The target is the transcription-repair-coupling factor domain protein from a Prevotellaceae bacterium.

Target sequence: MLLYRELDSLASQEQIEAFRQRMKDRFGDLPPEGEELLRIVPLRALGRKAGAERLVLRKRTMTLYFVANPDSPFYRSNTFGKIIDFATQSFQRCVLEETGGKRRMKIKDVPSVETALLTLRAMLGGEE

Starting nanobody, with each chain numbered sequentially from its first residue: EVQLVESGGGLVQAGGSLRLSCVASGITGDINLMAWYRQPPGNERDWVATIYLSATLYADSVKGRFTVSRDNAKNTLYLQMNSLEPEDTATYYCWDNERQIWGQGTLVTVSS

Modelled complex:
Amino acid sequence: MLLYRELDSLASQEQIEAFRQRMKDRFGDLPPEGEELLRIVPLRALGRKAGAERLVLRKRTMTLYFVANPDSPFYRSNTFGKIIDFATQSFQRCVLEETGGKRRMKIKDVPSVETALLTLRAMLGGEE
Amino acid sequence: EVQLVESGGGLVQAGGSLRLSCVASGITGDINLMAWYRQPPGNERDWVATIYLSATLYADSVKGRFTVSRDNAKNTLYLQMNSLEPEDTATYYCWDNERQIWGQGTLVTVSS
């Protein structure tokens, strides 16, 4: 995922929508690339909810980097259970890697920020 | 070269128990998420149980009867199967998620 400093300053869905309206009032409808960038803000929020310290979307792969401390309460959390359930259900698409104690999850076939949002929502909001 | 070798399968009567083992050899890095799958005769391979760190998950059909565990010192994954039913008849496979590899499988046959 590419992060732009301007988008990093937007803190809420309300601020994002106000920014979108201001741009539309001045310049008309945003191009698809502009709408994609505005989706990065909720993507970062969902990534943090999933326990990711960093989220990268590149070459149709979404990578979530988790806290390095193996004793972190995160690894015993309900959120982590949902992540493992997702990895289990999508076992060929979703790969959990660990190198030198650093843990990350790679999710294949994520071609856009919109698909990344849908994927994280499914992972975190799934009912049993 | 990493290999997964399952063992412990066999013929058992309904209500019986078996313990499967999966030994991971050739590991040069950390072992992460591992799972058991099974393939009943003439059917697709189905998920059974998953273990990673302290998290364990089970398919609804085996909850309360099967227990997955791991011995890190021996690089061995276990599946304790209790109260076996004829529907549990399958070839059981070990899965290493990070390396995306399967073992060769061990056959479990549960007779009525």

The structures and the outcomes reported here all come from computation; none has been measured.

## Candidate 1: Asn32→Trp

The parent sequence is the starting nanobody. Its Asn32, in CDR1, only grazes the target's Leu96 and Glu98. The swap puts a large aromatic side chain there.

The result is a predicted loss, and the parent sequence stands. Trp32 hydrogen-bonds to the target's Glu98 and lies against Glu98 and Arg103, while the binder's Tyr52 loses its contact with Leu96. A likely reason is that the bulky ring gains mostly charged neighbors at the expense of a hydrophobic contact nearby.

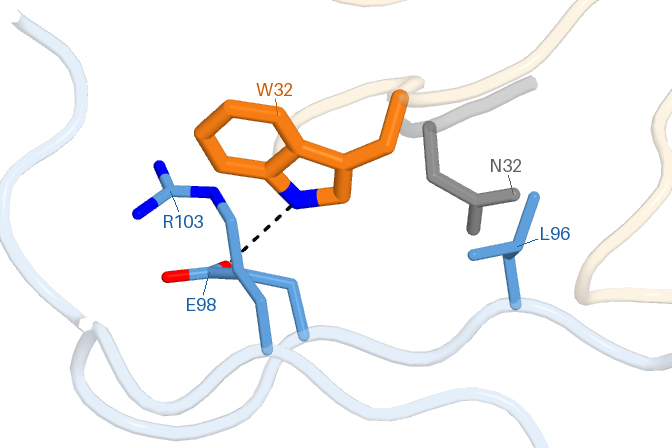
Asn32→Trp in the binder, with the target's Leu96, Glu98 and Arg103; the old side chain is gray, the new one orange and the target blue. In every panel, a dashed line is a polar contact in that particular model; the text counts only contacts that most of the models share.

## Candidate 2: Leu33→Phe

Leu33, also in CDR1, rests on the target's Ile84 and Leu96 in the parent sequence. The swap keeps the position hydrophobic but adds an aromatic ring.

A predicted loss follows, so Leu33 stays. Phe33 still touches Leu96 but trades Ile84 for Ala87. Elsewhere, the binder's Asn32 picks up a hydrogen bond to the target's Glu98, and Asp30 is no longer close to that like-charged residue. These side effects look helpful, so the ring's size may be what counts against it.

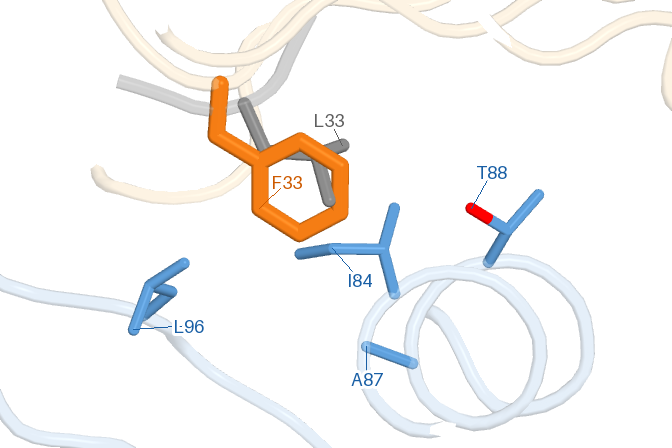
Leu33→Phe in the binder, beside the target's Ile84, Ala87, Thr88 and Leu96.

## Candidate 3: Asn97→Arg

Asn97 belongs to CDR3. In the parent sequence its side chain hydrogen-bonds to the target's backbone at Cys94 and Leu96, along a strand. The swap brings in a longer, positively charged side chain.

This is a large predicted loss, and Asn97 is kept. The model no longer settles on a trustworthy placement for the binder, so there are no new contacts to interpret. Arginine is probably too large and too different to replace a compact polar residue here.

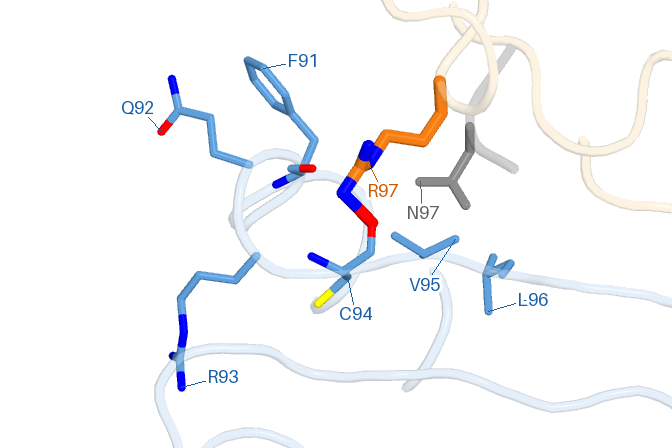
Asn97→Arg in the binder, near the target's Phe91, Gln92, Arg93, Cys94, Val95 and Leu96.

## Candidate 4: Leu57→Phe

Leu57, in CDR2, sits against the target's Ile84 and Asp85. The swap exchanges it for a larger hydrophobic residue.

No real change is predicted, and the parent sequence carries on. Phe57 keeps Ile84 and reaches Gly81 instead of Asp85. Around it, the binder's Thr50 gives up its hydrogen bond to Thr88 but touches Ile84, which Leu33 and Tyr52 both leave; Tyr52 moves onto Tyr75, and Tyr37 bonds to the backbone of Thr88. The gains and losses plausibly cancel.

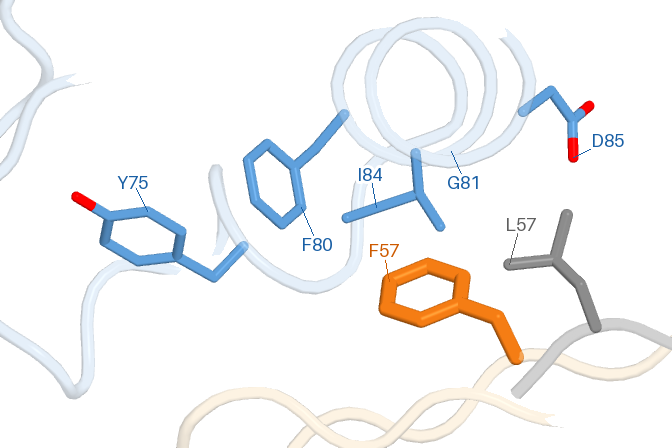
Leu57→Phe in the binder, with the target's Tyr75, Phe80, Gly81, Ile84 and Asp85.

## Candidate 5: Tyr52→Ser

Tyr52 of CDR2 spans three hydrophobic target residues in the parent sequence: Phe80, Ile84 and Leu96. The swap leaves a small polar side chain in its place.

The prediction is a large loss, and Tyr52 remains. No dependable binding arrangement emerges from the model. Serine has no ring and little surface to offer, so it probably cannot fill the space between these three residues.

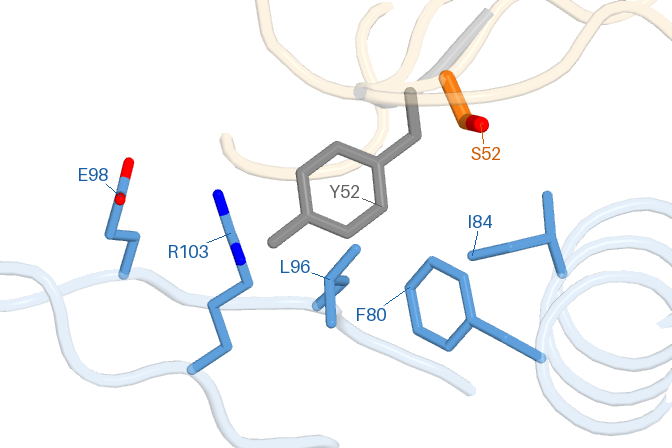
Tyr52→Ser in the binder, facing the target's Phe80, Ile84, Leu96, Glu98 and Arg103.

## Candidate 6: Leu33→Tyr

This candidate returns to Leu33 and its contacts with the target's Ile84 and Leu96. Tyrosine brings an aromatic ring together with a polar hydroxyl group.

A large predicted loss results, and the parent sequence is unchanged. The model gives no reliable pose from which to read contacts. The bulk of the ring is a likely problem, as with Phe33, and the added hydroxyl may be poorly suited to a hydrophobic spot.

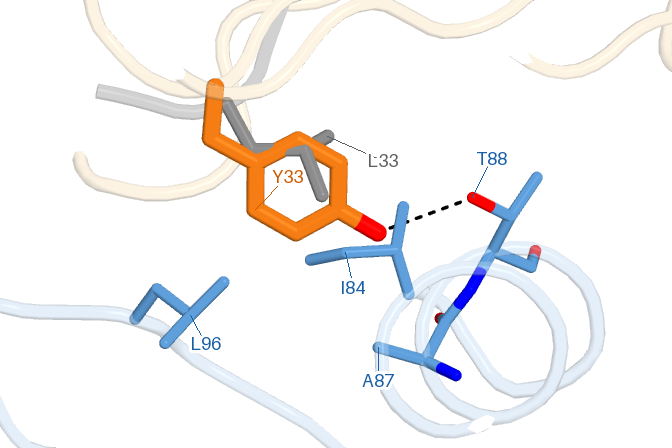
Leu33→Tyr in the binder, alongside the target's Ile84, Ala87, Thr88 and Leu96.

## Candidate 7: Glu98→Asn

The binder's Glu98, in CDR3, lies against the target's Glu97, another acidic residue. The swap removes the negative charge and shortens the side chain.

It brings a predicted loss, so the binder keeps Glu98. Asn98 forms a hydrogen bond to the backbone of the target's Leu96, and the binder's Gln100 adds a contact with Gln92. On paper these look like improvements; the contacts do not explain the outcome.

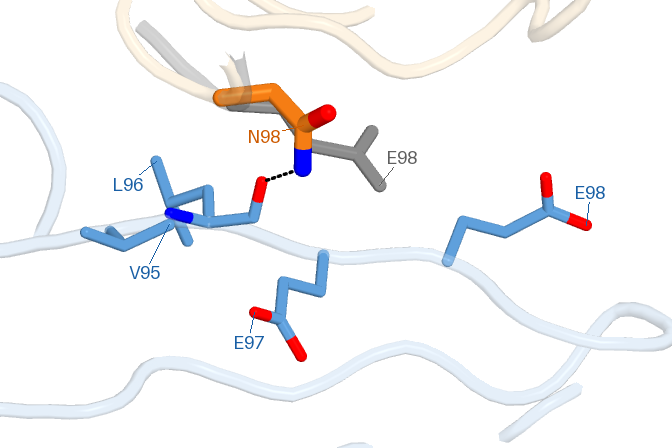
Glu98→Asn in the binder, with the target's Val95, Leu96, Glu97 and Glu98.

## Candidate 8: Glu98→Arg

The same CDR3 position, resting on the target's Glu97, now has its charge reversed from negative to positive.

The prediction is essentially level, and the parent sequence is retained. Arg98 hydrogen-bonds to the backbone of the target's Glu98. The binder's Tyr37 and Gln100 gain bonds to the backbone of Thr88 and Cys94, while Leu53 leaves Arg103. A positive charge should suit this acidic stretch, but any such benefit may be offset by the lost contact.

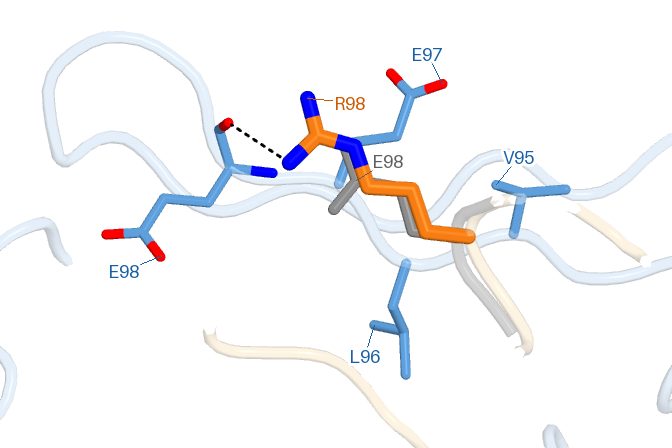
Glu98→Arg in the binder, near the target's Val95, Leu96, Glu97 and Glu98.

## Candidate 9: Leu33→Met

Leu33 still touches the target's Ile84 and Leu96. Methionine is also hydrophobic, but it is longer, unbranched and flexible.

This swap gives a predicted gain, and Met33 enters the parent sequence. The new side chain lies on Ala87 and Leu96, and the binder's Asn97 adds a hydrogen bond to the backbone of Phe91. Phe33 touched the same two target residues, so the contact list alone does not separate them; methionine's slimmer, more flexible shape may be the difference.

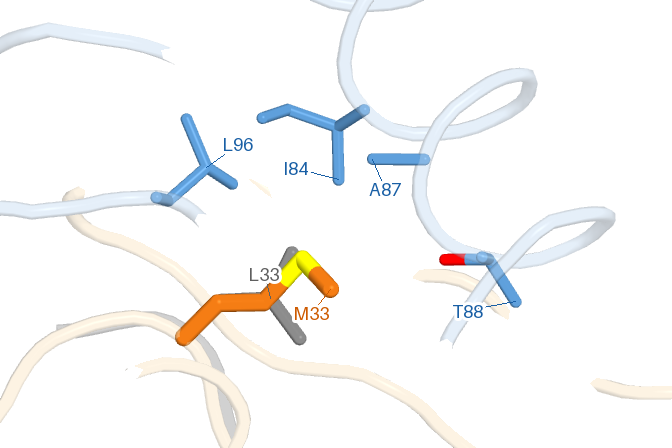
Leu33→Met in the binder, beside the target's Ile84, Ala87, Thr88 and Leu96.

## Candidate 10: Leu57→Phe

The Leu57 swap is repeated, this time with Met33 in the parent sequence. Leu57 again begins on the target's Ile84 and Asp85.

Now there is a predicted loss, and Leu57 stays. Phe57 touches Gly81 and Ile84, as before. However, the binder's Met33 leaves Ala87, Tyr52 exchanges Ile84 for Tyr75, and Leu53 exchanges Phe80 for Pro70. The larger ring probably disturbs its hydrophobic neighbors, including Met33.

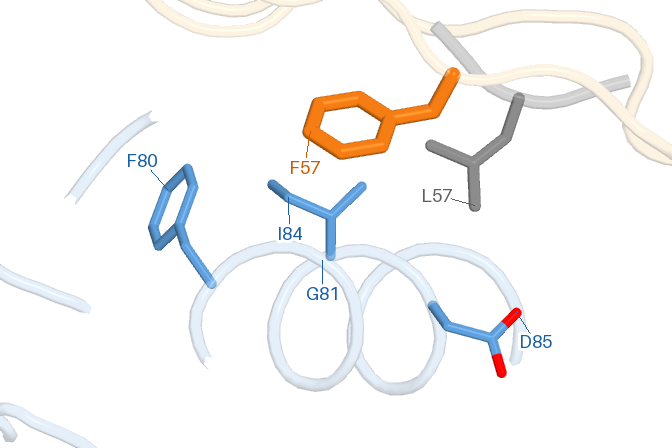
Leu57→Phe in the binder carrying Met33, with the target's Phe80, Gly81, Ile84 and Asp85.

## Candidate 11: Ala55→Val

Ala55, in CDR2, has only slight contact with the target's Phe80 and Ile84. Valine is a modest enlargement that stays hydrophobic.

The outcome is a predicted gain, and Val55 joins Met33 in the parent sequence. Val55 makes firm contact with Phe80, Gly81 and Ile84, and no other contact changes. The extra hydrophobic surface probably fills room that alanine leaves open.

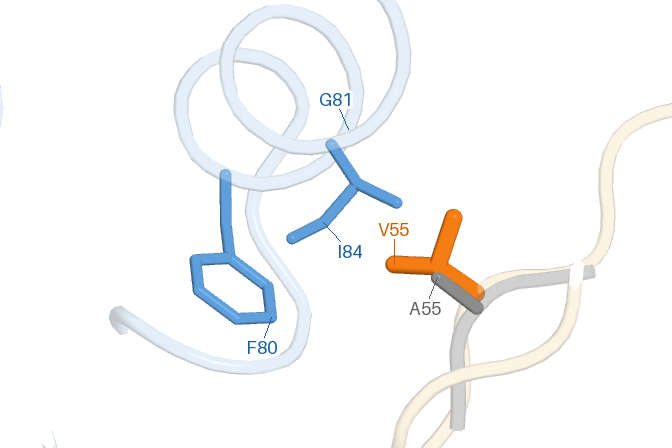
Ala55→Val in the binder, against the target's Phe80, Gly81 and Ile84.

## Candidate 12: Asn97→Arg

Arginine is tried again at position 97. In the current parent sequence, the Asn97 side chain hydrogen-bonds to the target's backbone at Phe91, Cys94 and Leu96.

Once more the predicted loss is large, and Asn97 remains. The model again finds no arrangement it can support. The two swaps elsewhere do not make arginine tolerable, which fits the idea that this spot needs a small polar side chain.

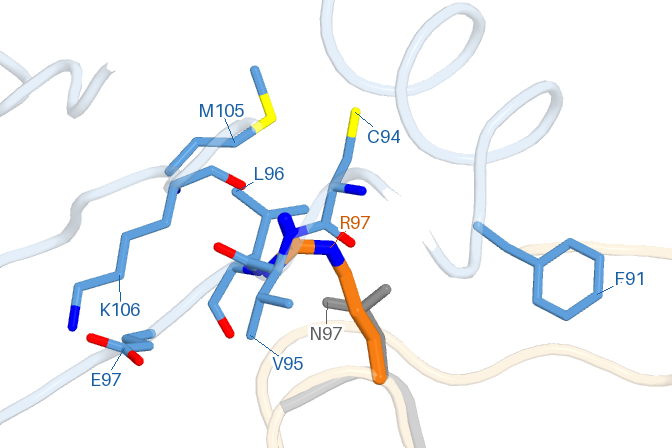
Asn97→Arg in the binder, laid onto the earlier design's pose, with the target's Phe91, Cys94, Val95, Leu96, Glu97, Met105 and Lys106.

## Candidate 13: Leu57→Lys

Leu57 contacts the target's Ile84 and Asp85. Lysine replaces its hydrophobic side chain with a long, positively charged one.

Little separates this candidate from the parent sequence in the prediction, and Leu57 is kept. Lys57 forms a salt bridge with Asp85 and touches Gly81. The binder's Met33 gains Ile84, while Val55 loses Gly81. The favorable charge pairing probably makes up for the hydrophobic contact given away, without adding more.

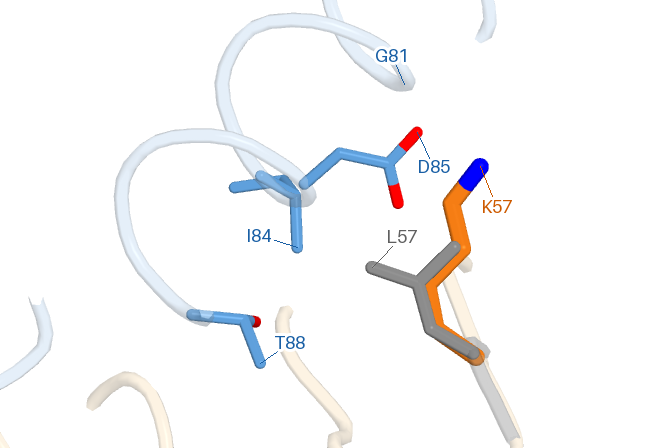
Leu57→Lys in the binder, with the target's Gly81, Ile84, Asp85 and Thr88.

## Candidate 14: Leu53→Met

Leu53, in CDR2, sits among the target's Tyr75, Phe80 and Arg103. The swap substitutes another hydrophobic side chain of similar size.

No meaningful difference is predicted, and Leu53 stays. Met53 touches the same three residues, and the rest of the interface holds. Similar size and polarity probably account for the tie.

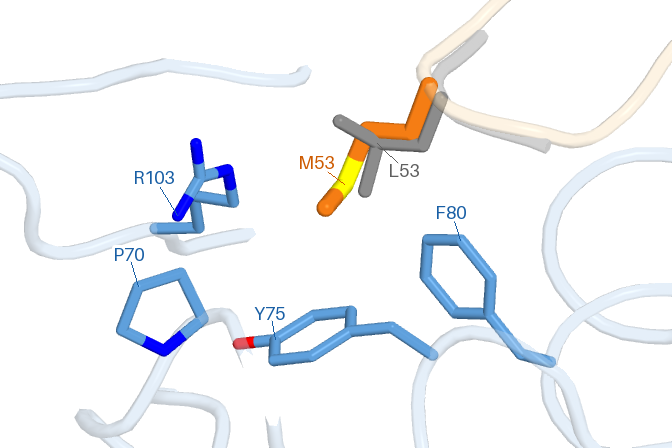
Leu53→Met in the binder, near the target's Pro70, Tyr75, Phe80 and Arg103.

## Candidate 15: Ile31→Val

Ile31, in CDR1, has no lasting contact with the target. Valine is slightly smaller and equally hydrophobic.

The two sequences come out about equal in the prediction, so Ile31 is retained. Val31 just brushes the target's Glu98. A small change at a residue that contributes so little contact would be expected to matter little.

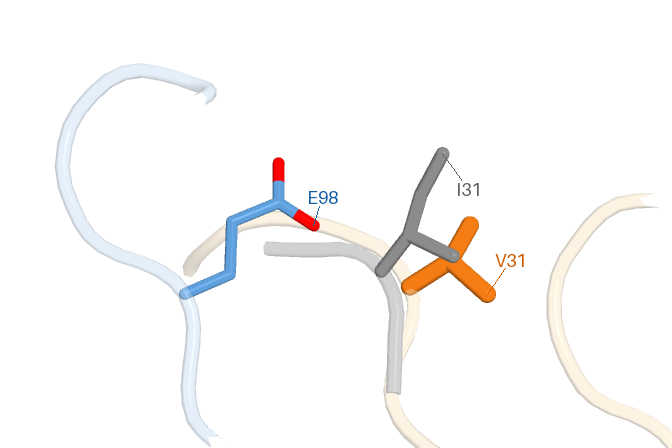
Ile31→Val in the binder, with the target's Glu98.

## Candidate 16: Leu53→Arg

Leu53 again starts on Tyr75, Phe80 and Arg103 of the target. This swap introduces a long, positively charged side chain.

A predicted loss is the result, and the parent sequence keeps leucine. Arg53 forms a salt bridge with the target's Glu98 but sits close to the like-charged Arg103, and it leaves Tyr75 and Phe80. The binder's Tyr52 gains a hydrogen bond and contact with Arg103, while Val55 loses Phe80 and Gly81. The new salt bridge probably does not repay the repulsion and lost hydrophobic contact.

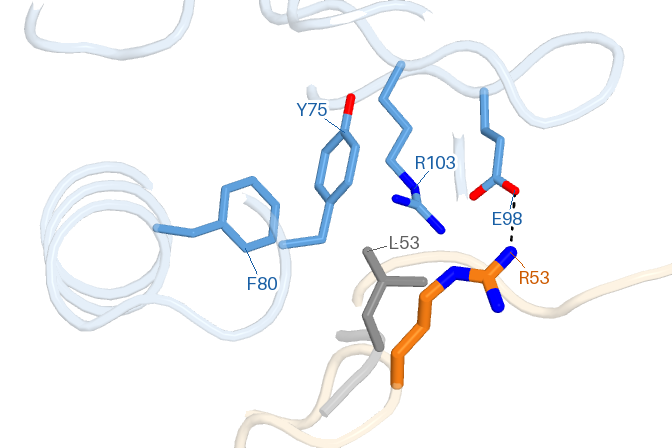
Leu53→Arg in the binder, beside the target's Tyr75, Phe80, Glu98 and Arg103.

## Candidate 17: Ser54→Asn

The side chain of Ser54, in CDR2, hydrogen-bonds to the backbone of the target's Tyr75. Asparagine is also polar, but larger.

The prediction shows no clear change, and Ser54 remains. Asn54 loses that bond and only skims Arg76. The hydrogen bond may therefore add little, though the contacts do not settle the point.

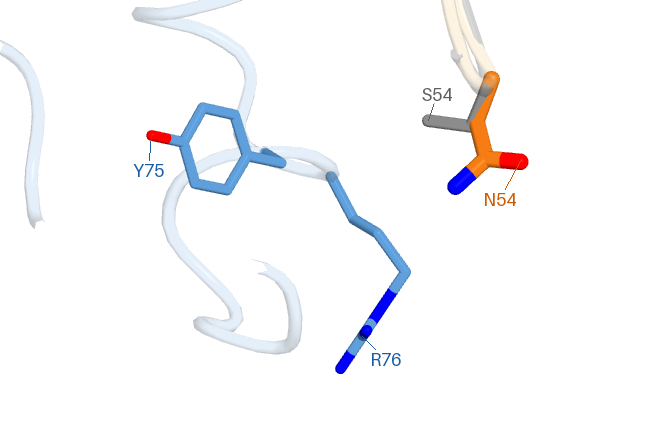
Ser54→Asn in the binder, with the target's Tyr75 and Arg76.

## Candidate 18: Leu53→Ile

Leu53, still on the target's Tyr75, Phe80 and Arg103, is exchanged for its branched isomer.

The prediction is a draw, and leucine stays. Ile53 keeps all three contacts. With size and hydrophobicity preserved, the exact branching seems to matter little here.

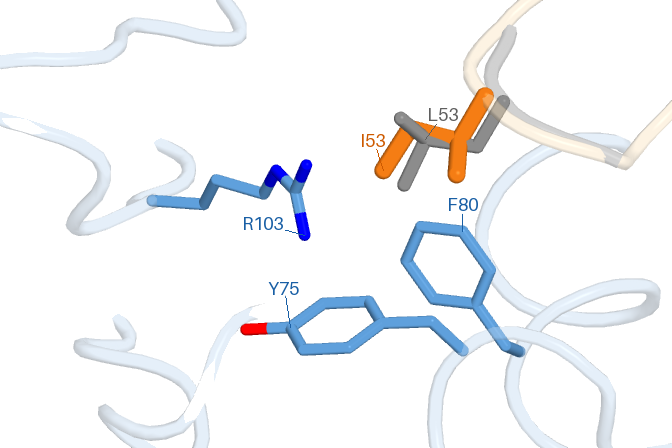
Leu53→Ile in the binder, against the target's Tyr75, Phe80 and Arg103.

## What this target wants from a binder

The best design overall is the parent sequence set by candidate 11, which carries Leu33→Met and Ala55→Val and is a predicted gain over the starting nanobody.

Final sequence: EVQLVESGGGLVQAGGSLRLSCVASGITGDINMMAWYRQPPGNERDWVATIYLSVTLYADSVKGRFTVSRDNAKNTLYLQMNSLEPEDTATYYCWDNERQIWGQGTLVTVSS

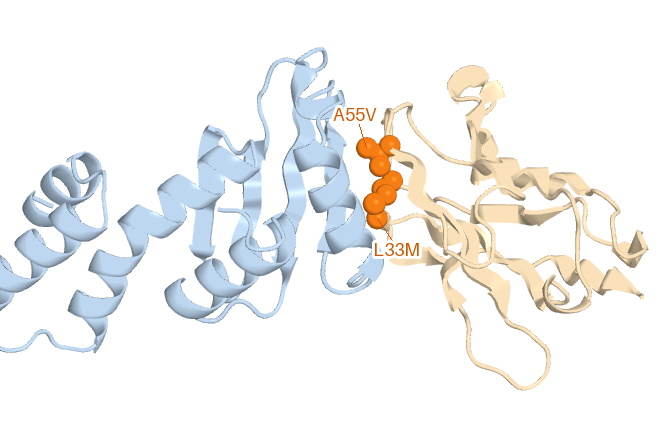
The whole final complex, with the target pale blue, the binder pale orange, and the changed side chains Met33 and Val55 as orange spheres.

The predictions favor a hydrophobic CDR1 and CDR2 surface against the target's Phe80, Ile84, Ala87 and Leu96. Position 33 favors slim, flexible methionine over leucine, and both over aromatic rings. Position 55 favors valine over alanine. Tyr52 appears to need far more bulk than serine provides; other large residues are untested there.

Position 53 accepts leucine, isoleucine or methionine, but arginine beside the target's Arg103 is best avoided. Position 57 takes leucine or lysine about equally, with Asp85 available as a charge partner, while phenylalanine is level at best and worse alongside Met33.

In CDR3, Asn97 calls for a compact polar side chain that can reach the target's backbone; arginine fails there in both settings. Position 98 is less clear: glutamate and arginine come out level and asparagine worse, so charge alone is not a guide. Ile31 and Ser54 tolerate the single swap tried at each, which makes them less pressing places to look for improvement.